# A nanobody against a (2Fe-2S)-binding protein

The target, a (2Fe-2S)-binding protein from Pseudomonadota: MPLLIFRDHQGNQYDVEANCGDSVMNAAVLAGIDGILAECGGSLSCATCHAHVQPERFNELPEASSHEQAMLEGAVEPSQTSRLTCQIEVTDAMEGMIFTLPPSQY

The starting nanobody: EVQLVESGGGLVQPGGSLRLSCAASGRTDSIKSMGWYRQAPGKGRELVAGIKLIGDTTGYADSVKGRFTISRDNAKNTLYLQMNSLRPEDTAVYYCAFATGTRSGNRIHIKFYWGQGTLVTVSS

In silico complex, binder last:
Amino acid sequence: MPLLIFRDHQGNQYDVEANCGDSVMNAAVLAGIDGILAECGGSLSCATCHAHVQPERFNELPEASSHEQAMLEGAVEPSQTSRLTCQIEVTDAMEGMIFTLPPSQY
Amino acid sequence: EVQLVESGGGLVQPGGSLRLSCAASGRTDSIKSMGWYRQAPGKGRELVAGIKLIGDTTGYADSVKGRFTISRDNAKNTLYLQMNSLRPEDTAVYYCAFATGTRSGNRIHIKFYWGQGTLVTVSS
């Protein structure tokens, strides 16, 4: 089980023992992290699972689909490292990867 | 360690109802949140509903809003999912999951515990 690291804007850090095959969003929601809302449940009809991926490791992830890229244009504070975490599958290669939460999802 | 046992699954007609239960045992004093997930054959596991212990904040996937209700019984460490107006697309193995949290300063270490799953079949 890879350890995923979530950092919120309140100064909390969540070290999450995630299950391979789940989405990063599912891990964050089950962990009770307030910075991810997941209003559409990962169906790509909203952008409320947005996080910034650690820049040094961003390119380790599969490229976002054109649909994800379009949804990210509507996310709060999008950046070049932005991803919708519902589209990222947890793998062992992601050990120690850092996800920084935006200040809000709206 | 936390051990989870689901029950309440079965065969039901479209429009029917079922209530799933998840009993937790073991070291339950650090539970932060709980949830129900489901996995249909050949598909990934999807979030159905979650509840945080602090504030009893609940959340639901769009596909189940208005039909499913998550609840818990603190005295018995039991999580419930009331499923109403069931549809064939709700057919799946349903899993309960608990998250424990251990704080050290500004860091919180999160571990997950999963049940074995209970099958729900919605069919004529």
């Amino acid at each position: 089980m890879p350890l995923l690291i979530f950092r919120d804007h309140q100064g909390n850090q969540y070290d999450v023992e995630a299950n391979c095959g789940d989405s990063v969003m599912n891990a964050a929601v089950l962990a009770g992290i307030d910075g991810i809302l997941a209003e559409c449940g990962g169906s790509l009809s909203c952008a409320t699972c947005h996080a910034h991926v650690q820049p040094e490791r961003f390119n380790e992830l599969p490229e976002a689909s054109s649909h994800e890229q379009a949804m990210l244009e509507g996310a709060v504070e999008p950046s070049q490292t932005s991803r919708l975490t519902c589209q990222i599958e947890v793998t062992d290669a992601m050990e120690g990867m850092i996800f920084t939460l935006p200040p809000s999802q709206y | 360690e936390v051990q989870l046992v689901e029950s309440g699954g079965g065969l039901v007609q479209p429009g029917g109802s079922l209530r799933l239960s998840c009993a937790a045992s073991g070291r339950t004093d650090s539970i932060k949140s709980m949830g129900w997930y489901r996995q249909a054959p050949g598909k990934g596991r999807e979030l159905v509903a979650g509840i945080k212990l602090i504030g009893d904040t609940t959340g639901y996937a769009d596909s189940v809003k208005g039909r499913f209700t998550i609840s818990r019984d603190n005295a018995k460490n039991t999580l419930y999912l009331q499923m109403n107006s069931l549809r064939p697309e709700d057919t799946a193995v349903y899993y309960c999951a608990f998250a424990t949290g251990t704080r050290s300063g500004n860091r919180i270490h999160i571990k997950f515990y999963w049940g074995q799953g209970t099958l729900v079949t919605v069919s004529s």

Residues are numbered sequentially along each chain, without an antibody numbering scheme. The nanobody's CDR3 pairs backbone to backbone with the target strand carrying Q13, D15 and E17. CDR3, CDR1 and framework residues also gather around the target helix bearing N26, V29, L30 and A31.

All structures and outcomes come from computational prediction, and none is measured. Each candidate is built from, and compared with, the reference, meaning the best design so far.

## Around the target helix

What happens if CDR3 takes R107->G and F112->N together? The pair is computed to be unfavorable. R107 forms a salt bridge with target D15, which glycine cannot make. F112 covers target V16, A27, L30 and A31, while polar asparagine keeps only L30. Either loss could matter.

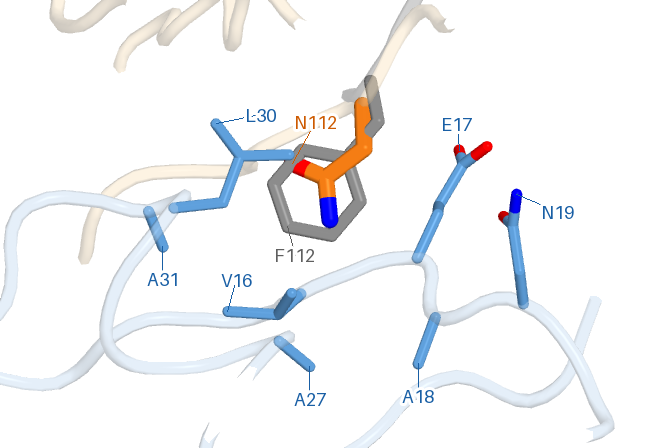
F112->N near target V16, A27, L30 and A31, with the old side chain gray, the new one orange and target residues blue. Only one of the repeated predictions is pictured each time, with dashes for its possible hydrogen bonds; the discussion ignores those that don't recur across predictions.

How about K52->V in CDR2 with H109->K in CDR3? Predicted binding is essentially unchanged, so the reference stays. Valine gives up a salt bridge with target D34 but adds packing against target L37. Lysine loses the histidine's hydrogen bond to target E17. The new nonpolar contact may offset the polar losses.

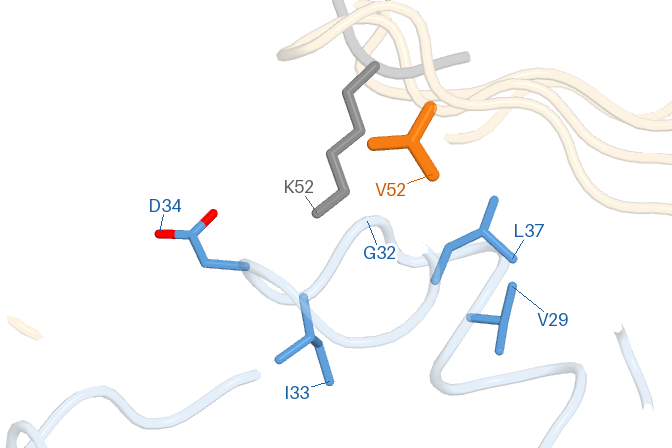
K52->V near target G32, D34 and L37.

What do A99->P, R107->E, I108->T and F112->L do together in CDR3? This candidate is predicted to bind worse. Proline shifts position 99 from target L30 to A31, and glutamate puts a negative charge beside target D15. Threonine preserves the strand pairing, but leucine reaches only target M1 and L30. Charge repulsion is one plausible cause among several.

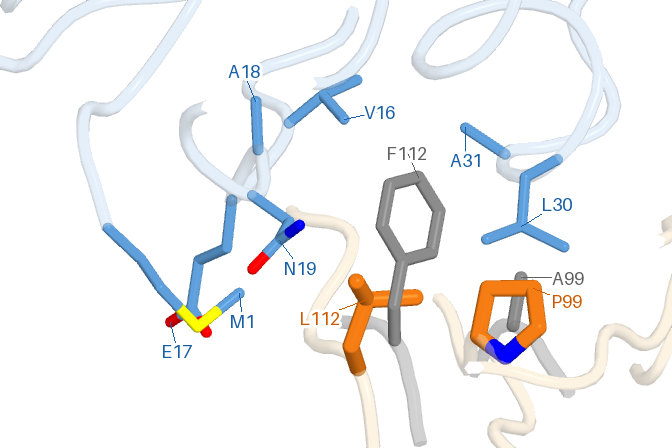
F112->L and A99->P near target M1, V16, L30 and A31.

And F112->P alone? It is predicted to boost binding, and this candidate becomes the reference. Proline abandons the phenylalanine's hydrophobic patch and rests against target E17, so the contacts do not explain the gain. Its ring restricts the backbone and might favor a useful CDR3 shape.

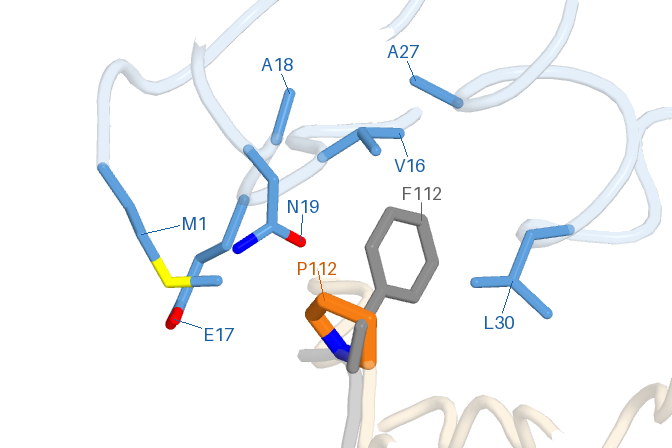
F112->P near target V16, E17, A27 and L30.

What follows from R103->T and P112->A, both in CDR3? They are predicted to diminish binding. R103 only grazes target N12, and threonine makes no lasting contact. Alanine touches target L30 instead of E17, while framework W114 loses its hydrogen bond to target N19. A more flexible backbone at 112 may contribute.

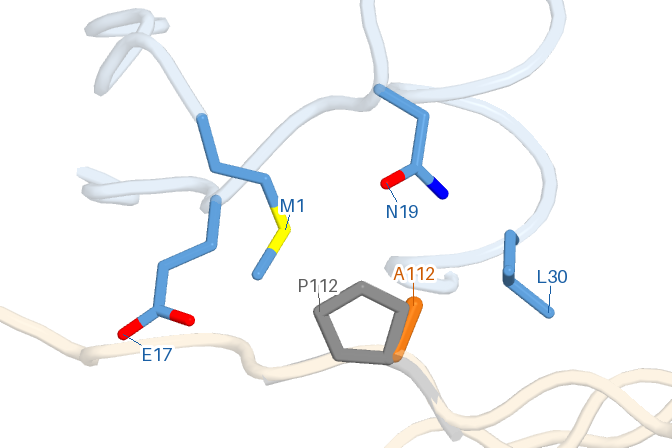
P112->A near target E17, N19 and L30.

## Along the paired strand

How does K32->I in CDR1 fare with I110->V in CDR3? The candidate is predicted to bind better and takes over as the reference. Position 32 only brushes target A31 either way. Valine, a branched residue well suited to strands, keeps the backbone bonds to target D15 and E17 and the packing on V16 and A31. Nearby, the nanobody's P112 gains contact with target L30. The smaller side chain may fit more comfortably, but neither mutation is tested alone.

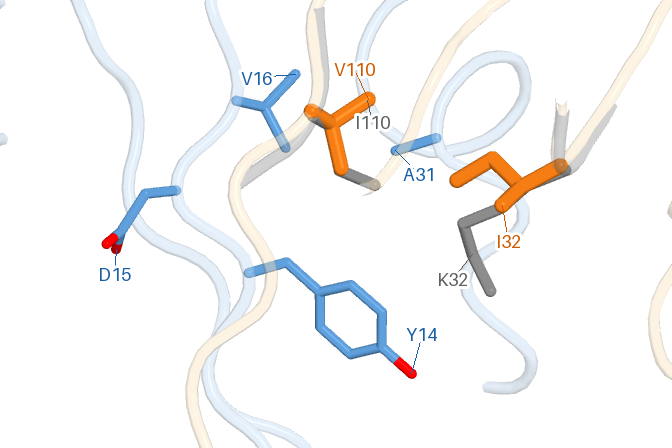
I110->V and K32->I near target Y14, D15, V16 and A31.

What about S33->P in CDR1 with V110->F? This pair is computed to be strongly unfavorable. Proline cannot replace the serine's hydrogen bond to the backbone of target L30. Phenylalanine adds contact with target Y14, yet the nanobody's A97 and A99 lose their hold on target L30. The bulky ring may be pushing the helix away.

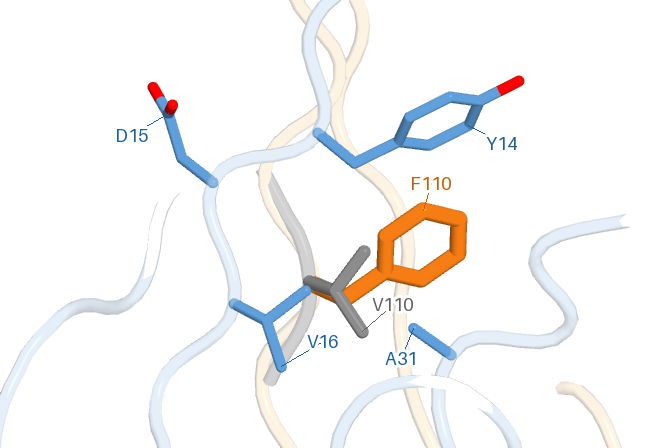
V110->F near target Y14, D15, V16 and A31.

What does N106->R do by itself in CDR3? Predicted binding stays about level, and the mutation is not kept. Arginine preserves the hydrogen bonds to the backbones of target G11 and Q13, adds one to the backbone of Q10 and packs against G11. Extra contacts need not bring a gain.

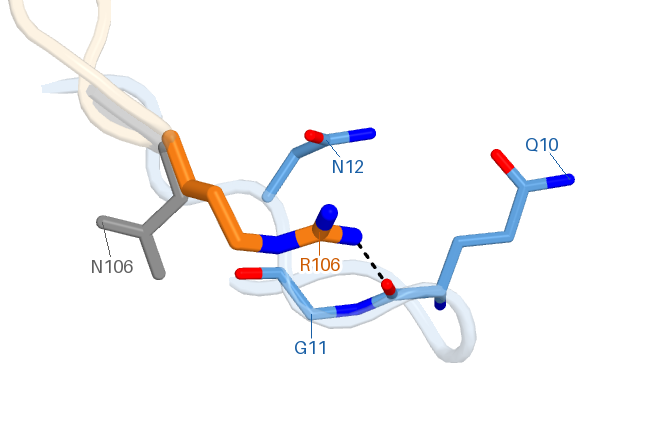
N106->R near target Q10, G11 and N12.

And K111->I, further along CDR3? It is computed to be roughly neutral, leaving the reference in place. Lysine lies against target E17, which isoleucine hardly reaches. Neither that packing nor the positive charge appears essential.

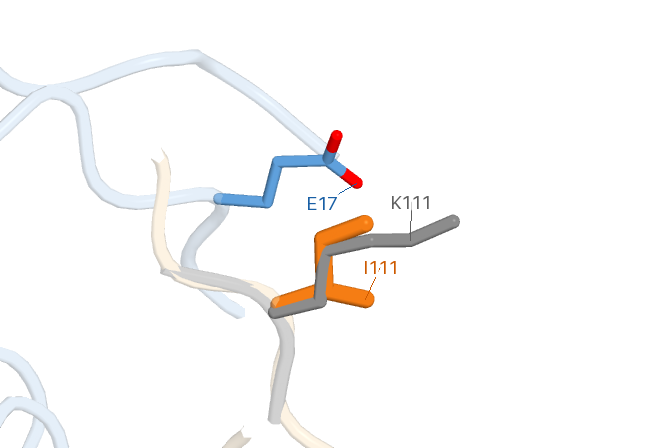
K111->I near target E17.

Where does I54->P in CDR2 lead when joined by P112->N? The candidate is predicted to bind worse. Position 54 has no stable target contact before or after. Asparagine keeps contact with target L30 and hydrogen-bonds to the backbone of E17, but loses the proline's packing on M1. The nanobody's N106 and W114 also lose hydrogen bonds to target G11 and N19, suggesting that CDR3 settles differently.

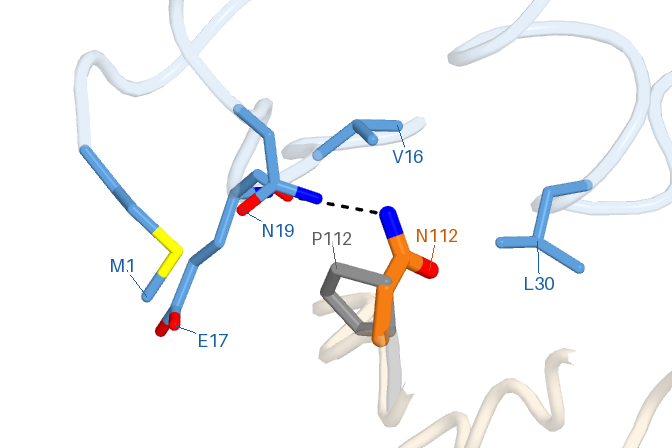
P112->N near target M1, E17 and L30.

What if T57->I in CDR2 accompanies F98->N, N106->R and K111->E in CDR3? The set is computed to be favorable, and all of it passes into the new reference. Position 57 stays clear of the target, and 98 only skims target L30. Arginine again reaches the backbone of target Q10, now packing on G11 and N12 too, and framework Y37 gains a hydrogen bond to the backbone of target N26. Glutamate sits beside target E17 despite their like charges. Since N106->R alone was neutral, the gain probably involves the other mutations.

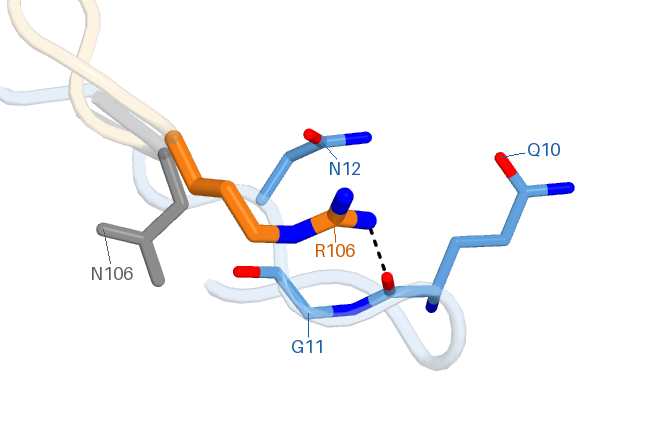
N106->R near target Q10, G11 and N12.

## Where strand and helix meet

How do S33->K, K52->R, R106->Q and V110->Y, spread across the CDRs, work out? They are predicted to diminish binding sharply. Lysine at 33 bonds to the backbone of target V29 instead of L30, arginine at 52 keeps the salt bridge with target D34, and glutamine loses the bonds to target Q10 and G11. Tyrosine adds contact with target Y14 and a hydrogen bond to the backbone of A31. Crowding at 110 is again a suspect, though both aromatic candidates also replace the nanobody's S33.

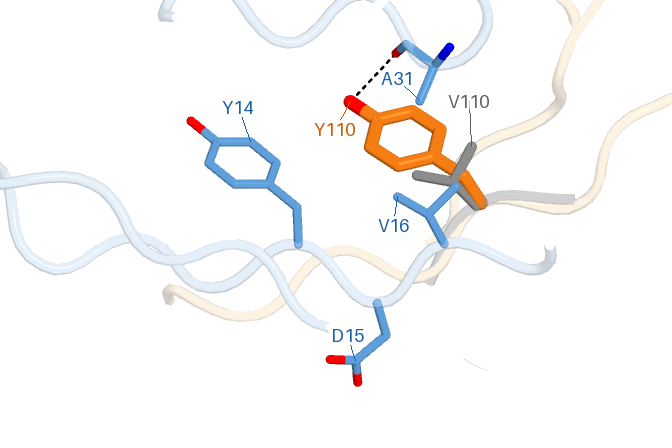
V110->Y near target Y14, D15, V16 and A31.

What comes of H109->N with P112->F? Predicted binding hardly moves, and the reference holds. Asparagine loses the histidine's hydrogen bond to target E17, while phenylalanine recovers the patch of target V16, A27, L30 and A31. These effects may cancel, or proline's earlier advantage may depend on its neighbors.

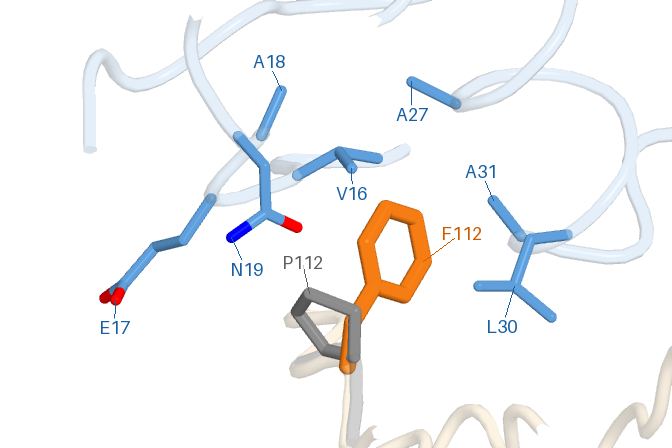
P112->F near target V16, A27, L30 and A31.

What happens along CDR3 with R107->Y, I108->V, V110->W and E111->D? The candidate is predicted to bind far worse. In the reference, this stretch pairs with the target strand, with I108 against target Y14 and V110 against V16 and A31. The mutant cannot be placed reliably, so its contacts are unknown. Tryptophan at 110 fits the suspicion about bulk, this time with the nanobody's S33 intact, but is not isolated.

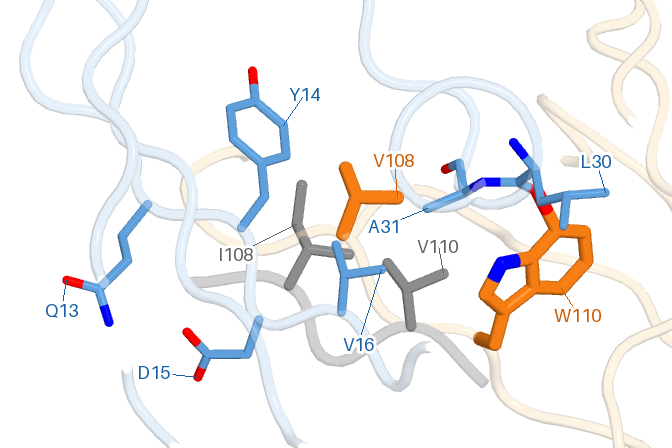
V110->W and I108->V near target Y14, V16 and A31.

What if N98->F, R106->N and E111->K restore starting residues, alongside P112->N? The combination is computed to be highly unfavorable. Position 98 still only skims target L30, and lysine at 111 still lies against target E17. Asparagine at 106 loses the bond to target Q10, while asparagine at 112 trades packing on target M1 and E17 for L30 contact and a bond to the E17 backbone. The reversions and the loss of proline may each contribute.

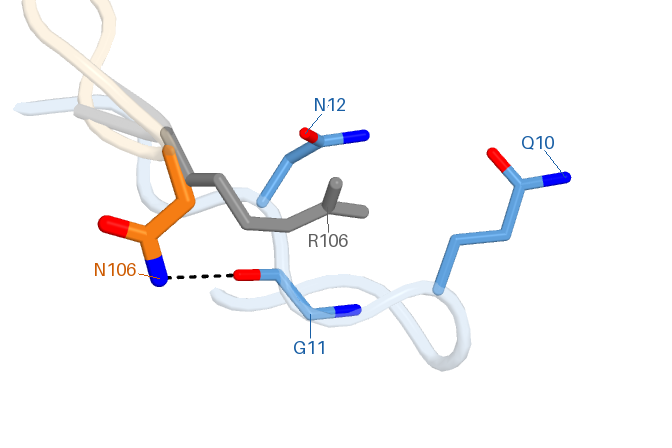
R106->N near target Q10, G11 and N12.

What does P112->R do alone? It is predicted to diminish binding greatly. Arginine gains a salt bridge with target D22 and touches L30, but leaves M1 and E17, and the nanobody's H109 loses contact with target D15. A long, charged chain probably suits this partly hydrophobic spot poorly, even with a salt bridge.

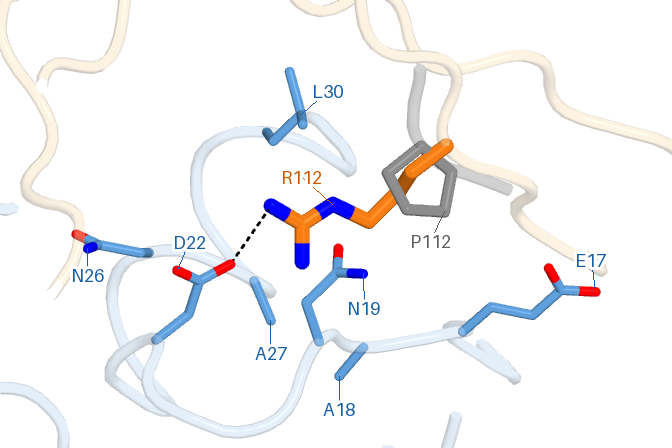
P112->R near target E17, D22 and L30.

## The whole interface

The best design carries K32->I, T57->I, F98->N, N106->R, I110->V, K111->E and F112->P. It is predicted to bind far better than the start, with a confidently modelled interface.

Its sequence: EVQLVESGGGLVQPGGSLRLSCAASGRTDSIISMGWYRQAPGKGRELVAGIKLIGDITGYADSVKGRFTISRDNAKNTLYLQMNSLRPEDTAVYYCANATGTRSGRRIHVEPYWGQGTLVTVSS

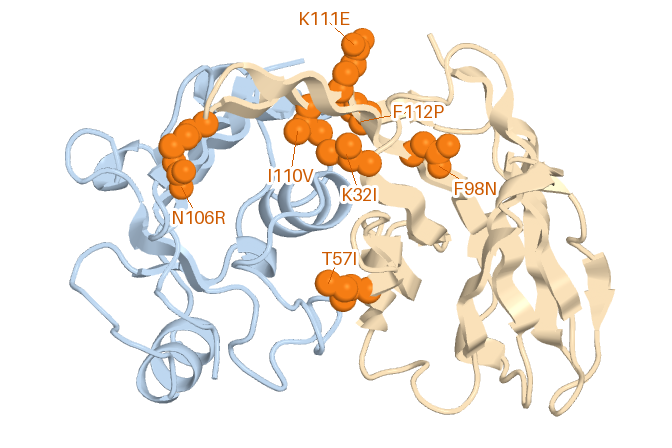
The final complex, with the target pale blue, the nanobody pale orange and side chains that differ from the start as orange spheres.

The predictions favor a CDR3 whose positions 106, 108 and 110 pair with the backbone of target Q13, D15 and E17. Position 110 does best with a modest branched hydrophobe, valine or isoleucine, against target V16 and A31, and I108 covers target Y14. Position 112 favors proline, with phenylalanine a workable alternative. Position 106 accepts asparagine or arginine, and 111 tolerates varied chemistry.

Around target L30, the favored designs keep the small A97 and A99, the aromatic framework residues Y37 and W114, and the hydrogen-bonding S33. The nanobody's R45 and K52 meet the acidic target residues D22 and D34, although the K52 salt bridge appears replaceable.

The clearest mutation to avoid is arginine at 112. On evidence from combined mutations only, the predictions also disfavor aromatics at 110, asparagine, alanine or leucine at 112, glycine or glutamate at 107, and proline or lysine at 33.